Changing a nanobody against a bacterial carboxymuconolactone decarboxylase protein

The target is a bacterial carboxymuconolactone decarboxylase protein.

Target sequence: MNAERYERGARMLAAVDGVAGLEVVETLAKSFPDFARYVVEFPFGDIYTREGLGLRERELATVAALCALGNALSQLRVHVHAALHVGCKPGEVVEVVMQMAVYAGFPAALNGLSVVREVFAETGIQLPLD

Starting nanobody, numbered sequentially along the chain: QVQLQESGGGLVQPGSSLRLSCAASGFDFEIFRMHWVRQAPGKGPEWVSSIAINNGFSNYATSVKGRFSISRDNPSKTLYLQMNSLRPEDSAVYYCARGGSGYKPVSEGNFDYRGQGTQVTVSS

This is the structural model for those sequences.
Amino acid sequence: MNAERYERGARMLAAVDGVAGLEVVETLAKSFPDFARYVVEFPFGDIYTREGLGLRERELATVAALCALGNALSQLRVHVHAALHVGCKPGEVVEVVMQMAVYAGFPAALNGLSVVREVFAETGIQLPLD
Amino acid sequence: QVQLQESGGGLVQPGSSLRLSCAASGFDFEIFRMHWVRQAPGKGPEWVSSIAINNGFSNYATSVKGRFSISRDNPSKTLYLQMNSLRPEDSAVYYCARGGSGYKPVSEGNFDYRGQGTQVTVSS
Repeated sequence: MNAERYERGARMLAAVDGVAGLEVVETLAKSFPDFARYVVEFPFGDIYTREGLGLRERELATVAALCALGNALSQLRVHVHAALHVGCKPGEVVEVVMQMAVYAGFPAALNGLSVVREVFAETGIQLPLD
Repeated sequence: QVQLQESGGGLVQPGSSLRLSCAASGFDFEIFRMHWVRQAPGKGPEWVSSIAINNGFSNYATSVKGRFSISRDNPSKTLYLQMNSLRPEDSAVYYCARGGSGYKPVSEGNFDYRGQGTQVTVSS
């Protein structure tokens, strides 16, 4: 029962954030093993496996939330990568972050676009978009 | 063990098309980004294209954009590269590569395994 929850979460984490996501959790587990297990089991094992929303939509919503928080830019960077990993188009990611100027203000949106620019450079996506 | 086997290369004339295939085995293909990388004689590896874990997003080097198309079929664990309007400068060994760890740039070879390659030669 609990082993199934963890295995389900680990597969989902790999599907969302690839090898990089698994490595982050492995590193976390060396210092905080219980919290690493919680990261795998609840977000990825329980929430992300629900059928009501696909991975593309979940990652766009996550990018919006992390951008709007304004203090989670390292996690925003992870989830911009994850959005591209699950097949979101670069233009969709940009639109989500620009939309946060409406709801979280221009500073949050500008910081979010800076993260987007860095991730796009790392993944070979040229700006401005066509 | 991870295996990647490329096929579909050959000798063709400029302006021709070729379709490369890459058969994957020994890993969960559908959760990895995949890449095509090529290497011409006497040159270093050159990133050609990448694709997400599905056909929702793909990206290309500027030298091939508009001429090449990457795709994947997850049920058959196969990666493809459709190469149109081939030029002599496209001549190279083409490698299928599995996405690697971390968030390294694609230009730094962000992949952990590649196949043996398939030769593409574009010549009159």

All structures and outcomes here are computed predictions, untested by experiment.

Trial 1 changes binder Phe57 to Trp in CDR2, where the phenyl ring rests against target Leu84, Gly87, Pro90 and Ile125. The predicted effect is detrimental, so the starting design stays. Trp57 leaves target Leu84 and reaches Lys89 and Thr123. This largely nonpolar patch probably suits the shape of a plain phenyl ring better.

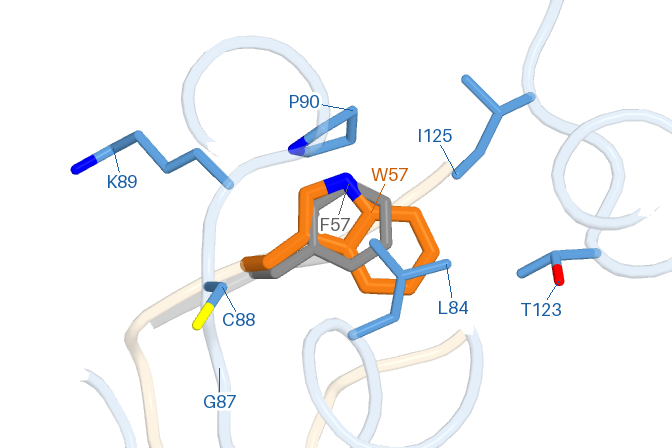
Phe57 to Trp, with the old side chain gray, the new one orange, and target residues including Leu84, Lys89 and Pro90 blue. In every panel, a dashed line is a polar contact in that particular model; some don't hold up in repeat predictions, and the text doesn't count them.

Trial 2 changes Asn54 to Trp in CDR2 and Pro105 to Arg in CDR3. Asn54 hydrogen-bonds to the backbone of target Val86, and Pro105 lies against target Glu122. This binder is predicted to hold the target far more loosely. It cannot be placed reliably, so neither change can be singled out.

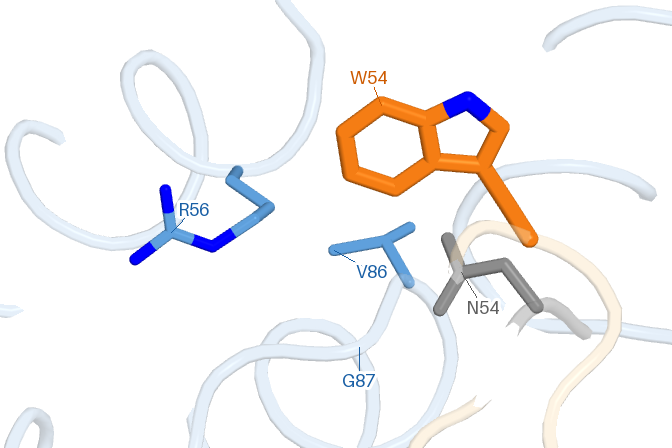
Asn54 to Trp, with target Arg56, Val86 and Gly87.

Trial 3 changes Tyr103 to Asn in CDR3. The tyrosine hydrogen-bonds to target Asp17 and leans on Ala20 and His81. Relative to the best design so far, the variant is expected to bind worse. Asn103 only grazes target His81 and Glu122, suggesting it is too small to replace the ring.

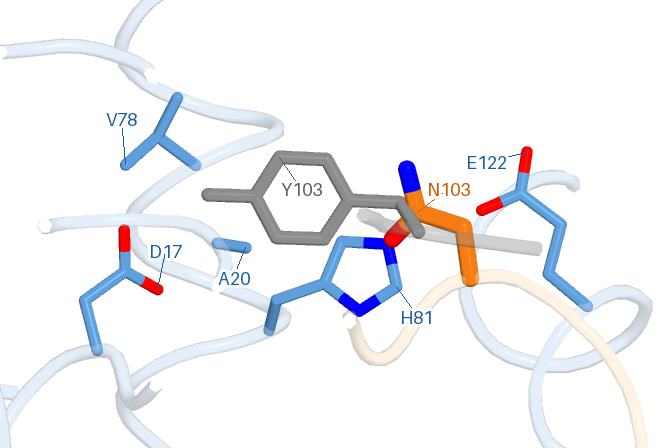
Tyr103 to Asn, with target Asp17, Ala20, His81 and Glu122.

Trial 4 changes Phe57 to Ile, at the target's Leu84 and Pro90 patch, and Ser101 to Arg in CDR3, where serine touches target Val19 and hydrogen-bonds to Glu23. With both present, modelled binding appears greatly diminished. No dependable pose emerges to show why.

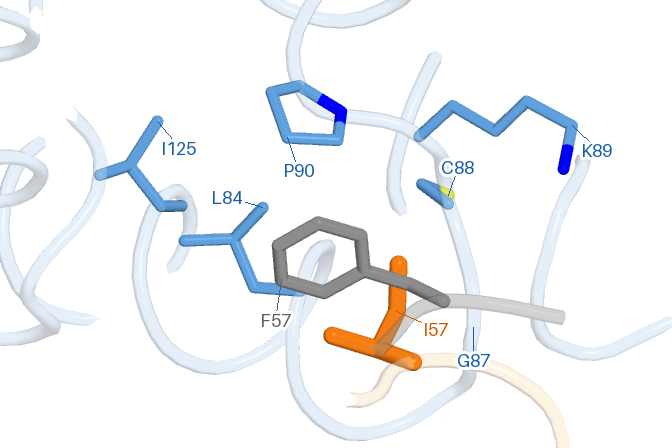
Phe57 to Ile, with target Leu84, Gly87, Pro90 and Ile125.

Trial 5 changes Asp28 to Gln in CDR1 and Ala52 to Trp in CDR2. Asp28 forms a salt bridge with target Arg11, while Ala52 brushes target Leu84 through Gly87. Together, the changes give a predicted affinity that is severely compromised. The binder's placement is uncertain, but lost charge pairing or crowding at position 52 could be responsible.

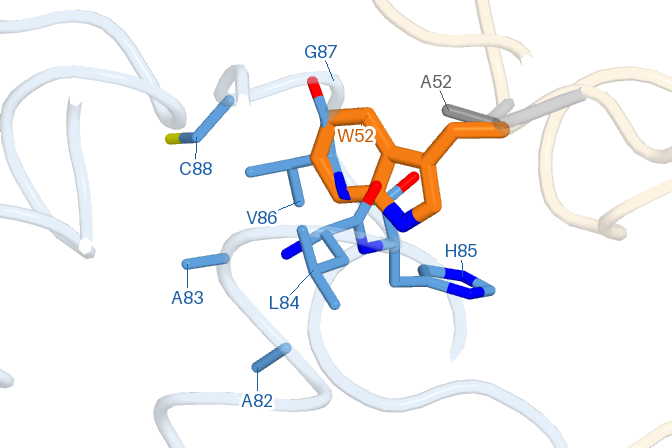
Ala52 to Trp, overlaid on the earlier pose, with target Leu84 through Gly87.

Trial 6 changes Ser101 to Glu and Val106 to Tyr in CDR3. Ser101 meets target Val19 and Glu23; Val106 touches target Thr123 and shares a backbone hydrogen bond with Glu122. The computed effect is inconsequential, and neither change is kept. Glu101 scarcely reaches target Glu23, Tyr106 preserves valine's contacts, and binder Trp47 gains contact with target Gly124. Position 106 may tolerate another side chain if its backbone stays paired.

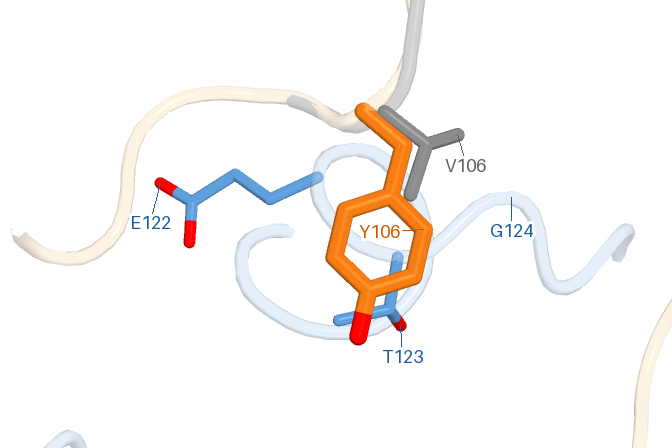
Val106 to Tyr, with target Glu122, Thr123 and Gly124.

Trial 7 changes Glu30 to Arg in CDR1 and Val106 to Lys. Glu30 pairs with target Arg11, and Val106 with the backbone of target Glu122. This binder is predicted to bind more loosely. Neither new residue holds a steady contact, and binder Lys65 loses its salt bridge to target Asp130. Repulsion from target Arg11 and the lost backbone bond may both contribute.

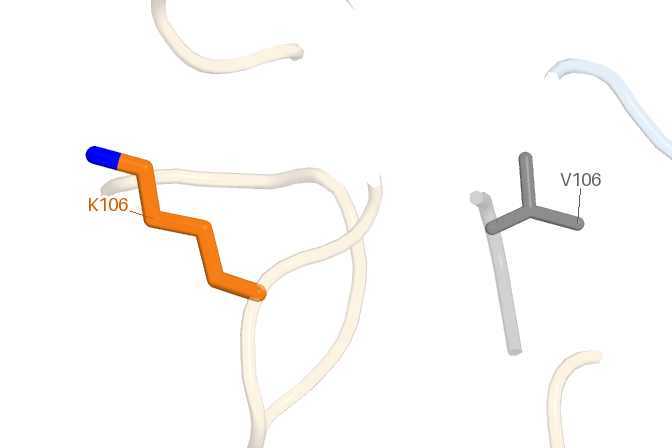
Val106 to Lys, with the old binder overlaid on the new pose and no target residue near enough to draw.

Trial 8 combines Ala52 to Trp, beside target Leu84 through Gly87, with Tyr103 to Asn, which removes the ring touching target Asp17, Ala20 and His81. Relative to the best design so far, predicted binding is far worse. No reliable pose is found. Since Asn103 alone costs less, Trp52 probably adds harm, perhaps through crowding.

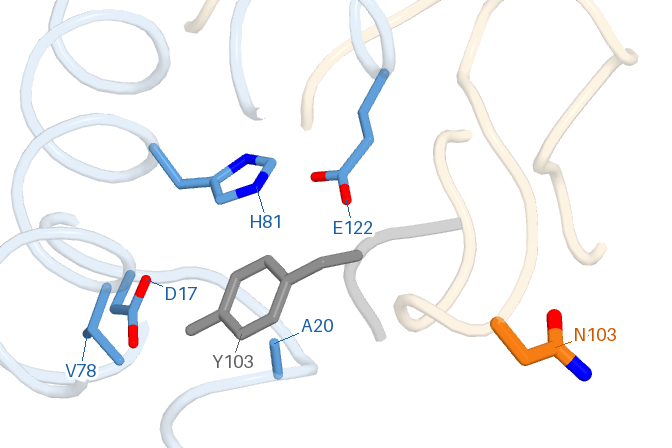
Tyr103 to Asn, overlaid on the earlier pose, with target Asp17, Ala20 and His81.

Trial 9 changes Ile31 to Tyr in CDR1 and Val106 to Pro. Ile31 touches target Ala14 and Ala15, its backbone bonding to His85, while Val106 lies along target Glu122 and Thr123. With these changes, modelled binding appears diminished. Tyr31 keeps its predecessor's contacts and adds target Arg11, but Pro106 only skims its neighbours, and binder Lys65 loses its salt bridge. Proline has no amide hydrogen and restricts the backbone, which may explain the lost bond to target Glu122.

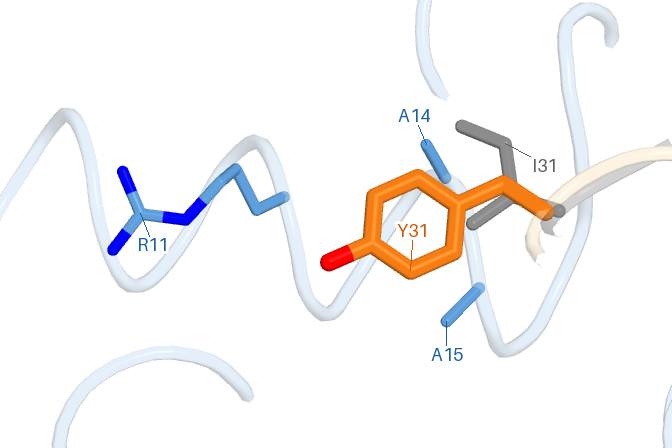
Ile31 to Tyr, with target Arg11, Ala14 and Ala15.

Trial 10 changes Gly99 to Glu, at a CDR3 position without steady target contact. Introduced into the binder, it gives an improved predicted affinity and is carried forward. Glu99 only brushes target Val19, so the contacts do not explain the gain.

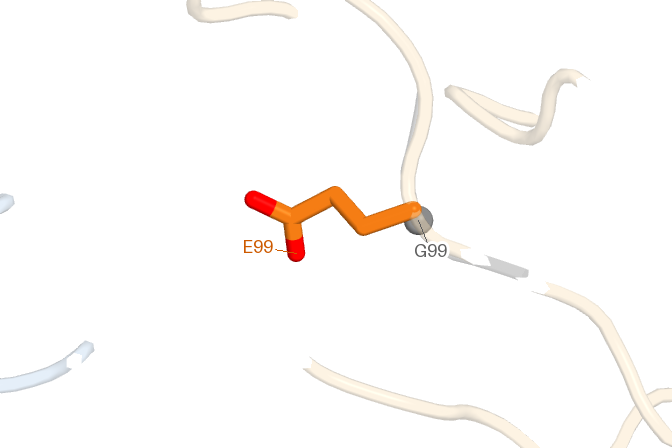
Gly99 to Glu, with no target residue near enough to draw.

Trial 11 changes Gly56 to Asn and Phe57 to Trp. The Gly56 backbone hydrogen-bonds to target Lys89, beside the patch that Phe57 covers. The predicted verdict is detrimental. Asn56 touches target Gly87 but loses that bond, Trp57 meets target Leu84, Lys89, Pro90 and Ile125, and binder Lys65 gains a hydrogen bond to target Gln126. Given trial 1, tryptophan's fit probably accounts for some of the loss.

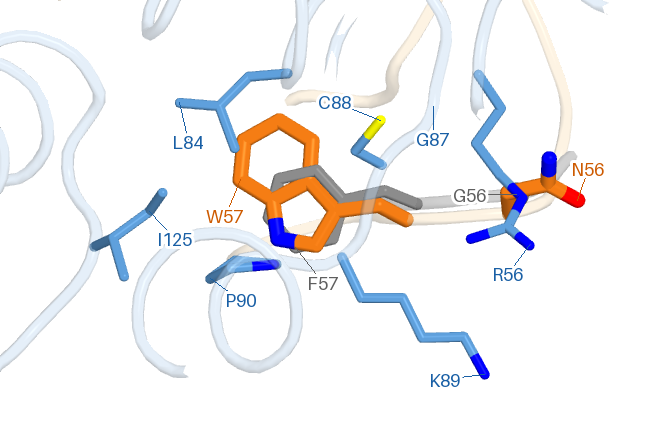
Phe57 to Trp and Gly56 to Asn, with target Leu84, Gly87, Lys89 and Pro90.

Trial 12 changes Arg33 to Met in CDR1 and Ser58 to Ala in CDR2. Arg33 touches and hydrogen-bonds to target His85; Ser58 has no steady contact. This binder is predicted to bind more tightly, and both changes are kept. Met33 still rests on target His85, while binder Glu99 now hydrogen-bonds to that histidine and settles against target Val19. Binder Ile53 gains target Ala15, though binder Ile31 loses its backbone bond and Ser101 its contact with target Val19. Removing arginine may free Glu99 to engage the target, but Ala58's share is unknown.

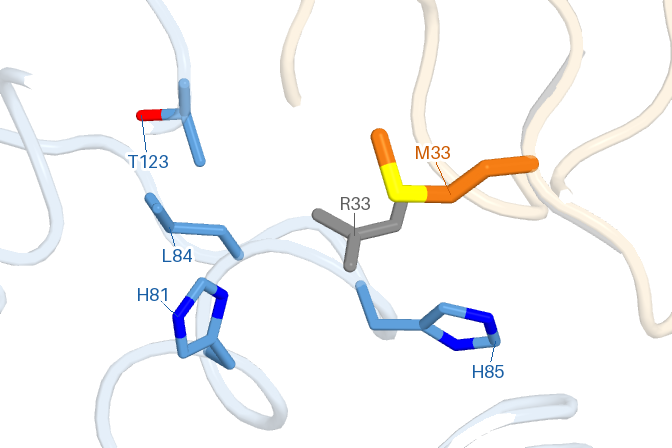
Arg33 to Met, with target His81, Leu84, His85 and Thr123.

Trial 13 changes Phe32 to Tyr in CDR1, where the ring lies against target Val19. Relative to the best design so far, it is expected to bind about the same, so Phe32 stays. Tyr32 makes the same contact, and its hydroxyl seems to add nothing.

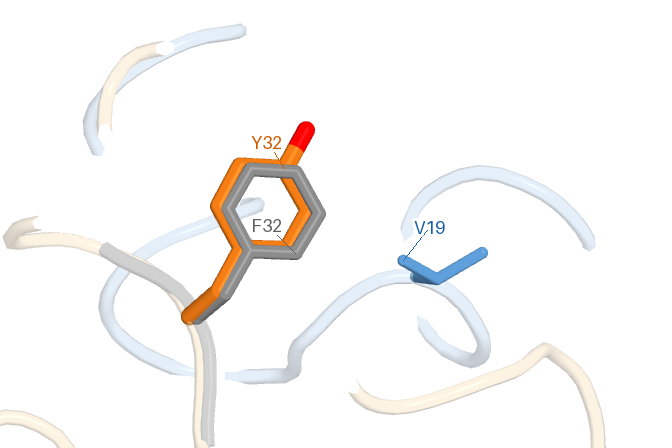
Phe32 to Tyr, with target Val19.

Trial 14 changes Ala52 to Asn and Phe57 to Tyr. Ala52 skims target Leu84 through Gly87, and Phe57 covers target Leu84, Gly87, Pro90 and Ile125. With both changes present, modelled binding appears greatly diminished. Asn52 hydrogen-bonds to the backbone of target Val86 and touches Gly87, but Tyr57 loses target Leu84. Among other shifts, binder Gly56 loses its bond to target Lys89. Added bulk and polarity may unsettle CDR2 more than a new hydrogen bond can repay.

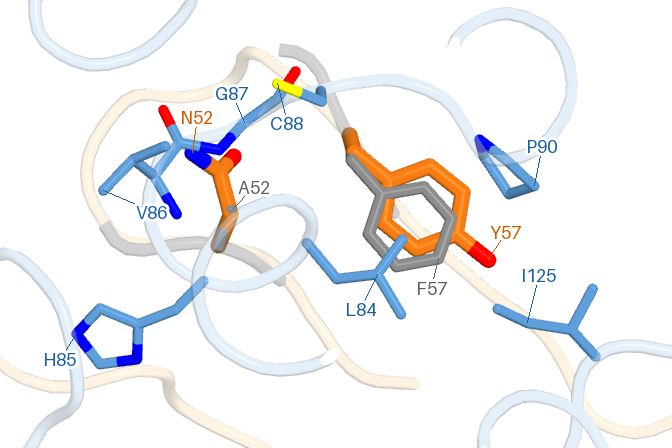
Phe57 to Tyr and Ala52 to Asn, with target Leu84, Val86, Gly87 and Pro90.

Trial 15 changes Tyr103 to Trp and Gly109 to Leu in CDR3. Tyr103 now touches target Ala20 and His81, while Gly109 has no steady contact. Together they give an improved predicted affinity, and both are kept. Trp103 retains those contacts and adds target Gly21, Val24 and Val78; Leu109 makes no steady contact. Broader nonpolar packing is the likely reason, although neither change is tested alone.

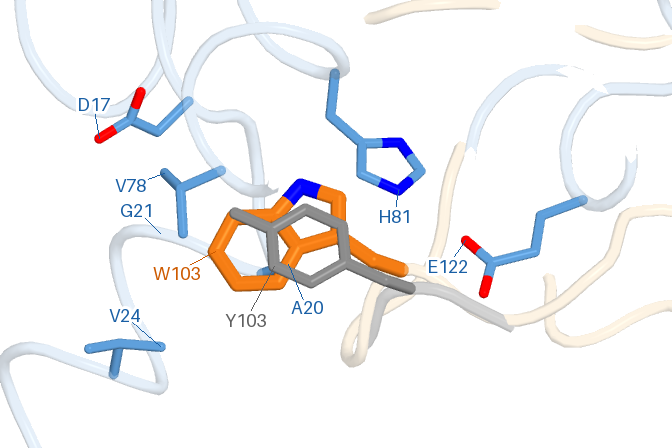
Tyr103 to Trp, with target Ala20, Gly21, Val24, Val78 and His81.

The best design overall carries Arg33 to Met, Ser58 to Ala, Gly99 to Glu, Tyr103 to Trp and Gly109 to Leu. It is predicted to bind far better than the start, with a confidently modelled interface.

Final sequence: QVQLQESGGGLVQPGSSLRLSCAASGFDFEIFMMHWVRQAPGKGPEWVSSIAINNGFANYATSVKGRFSISRDNPSKTLYLQMNSLRPEDSAVYYCAREGSGWKPVSELNFDYRGQGTQVTVSS

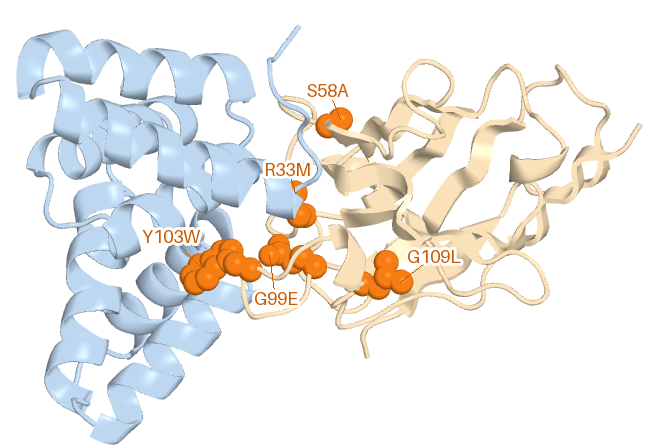
The final complex, with the target pale blue, the binder pale orange and the changed side chains as orange spheres.

Against this target, the predictions favor a large aromatic at binder position 103, Glu99 and Met33 beside target His85, and phenylalanine at 57. They favor retaining acidic Asp28 and Glu30 opposite target Arg11, and small residues at binder positions 52 and 56, though that evidence comes from paired changes. Hydrogen bonds to the target's backbone from binder Ile53, Asn54, Asn59 and Val106 also carry the modelled interface, and position 32 accepts Phe or Tyr. The predictions argue against shrinking residue 103, enlarging 52, replacing Phe57, or breaking the backbone pairing at 106.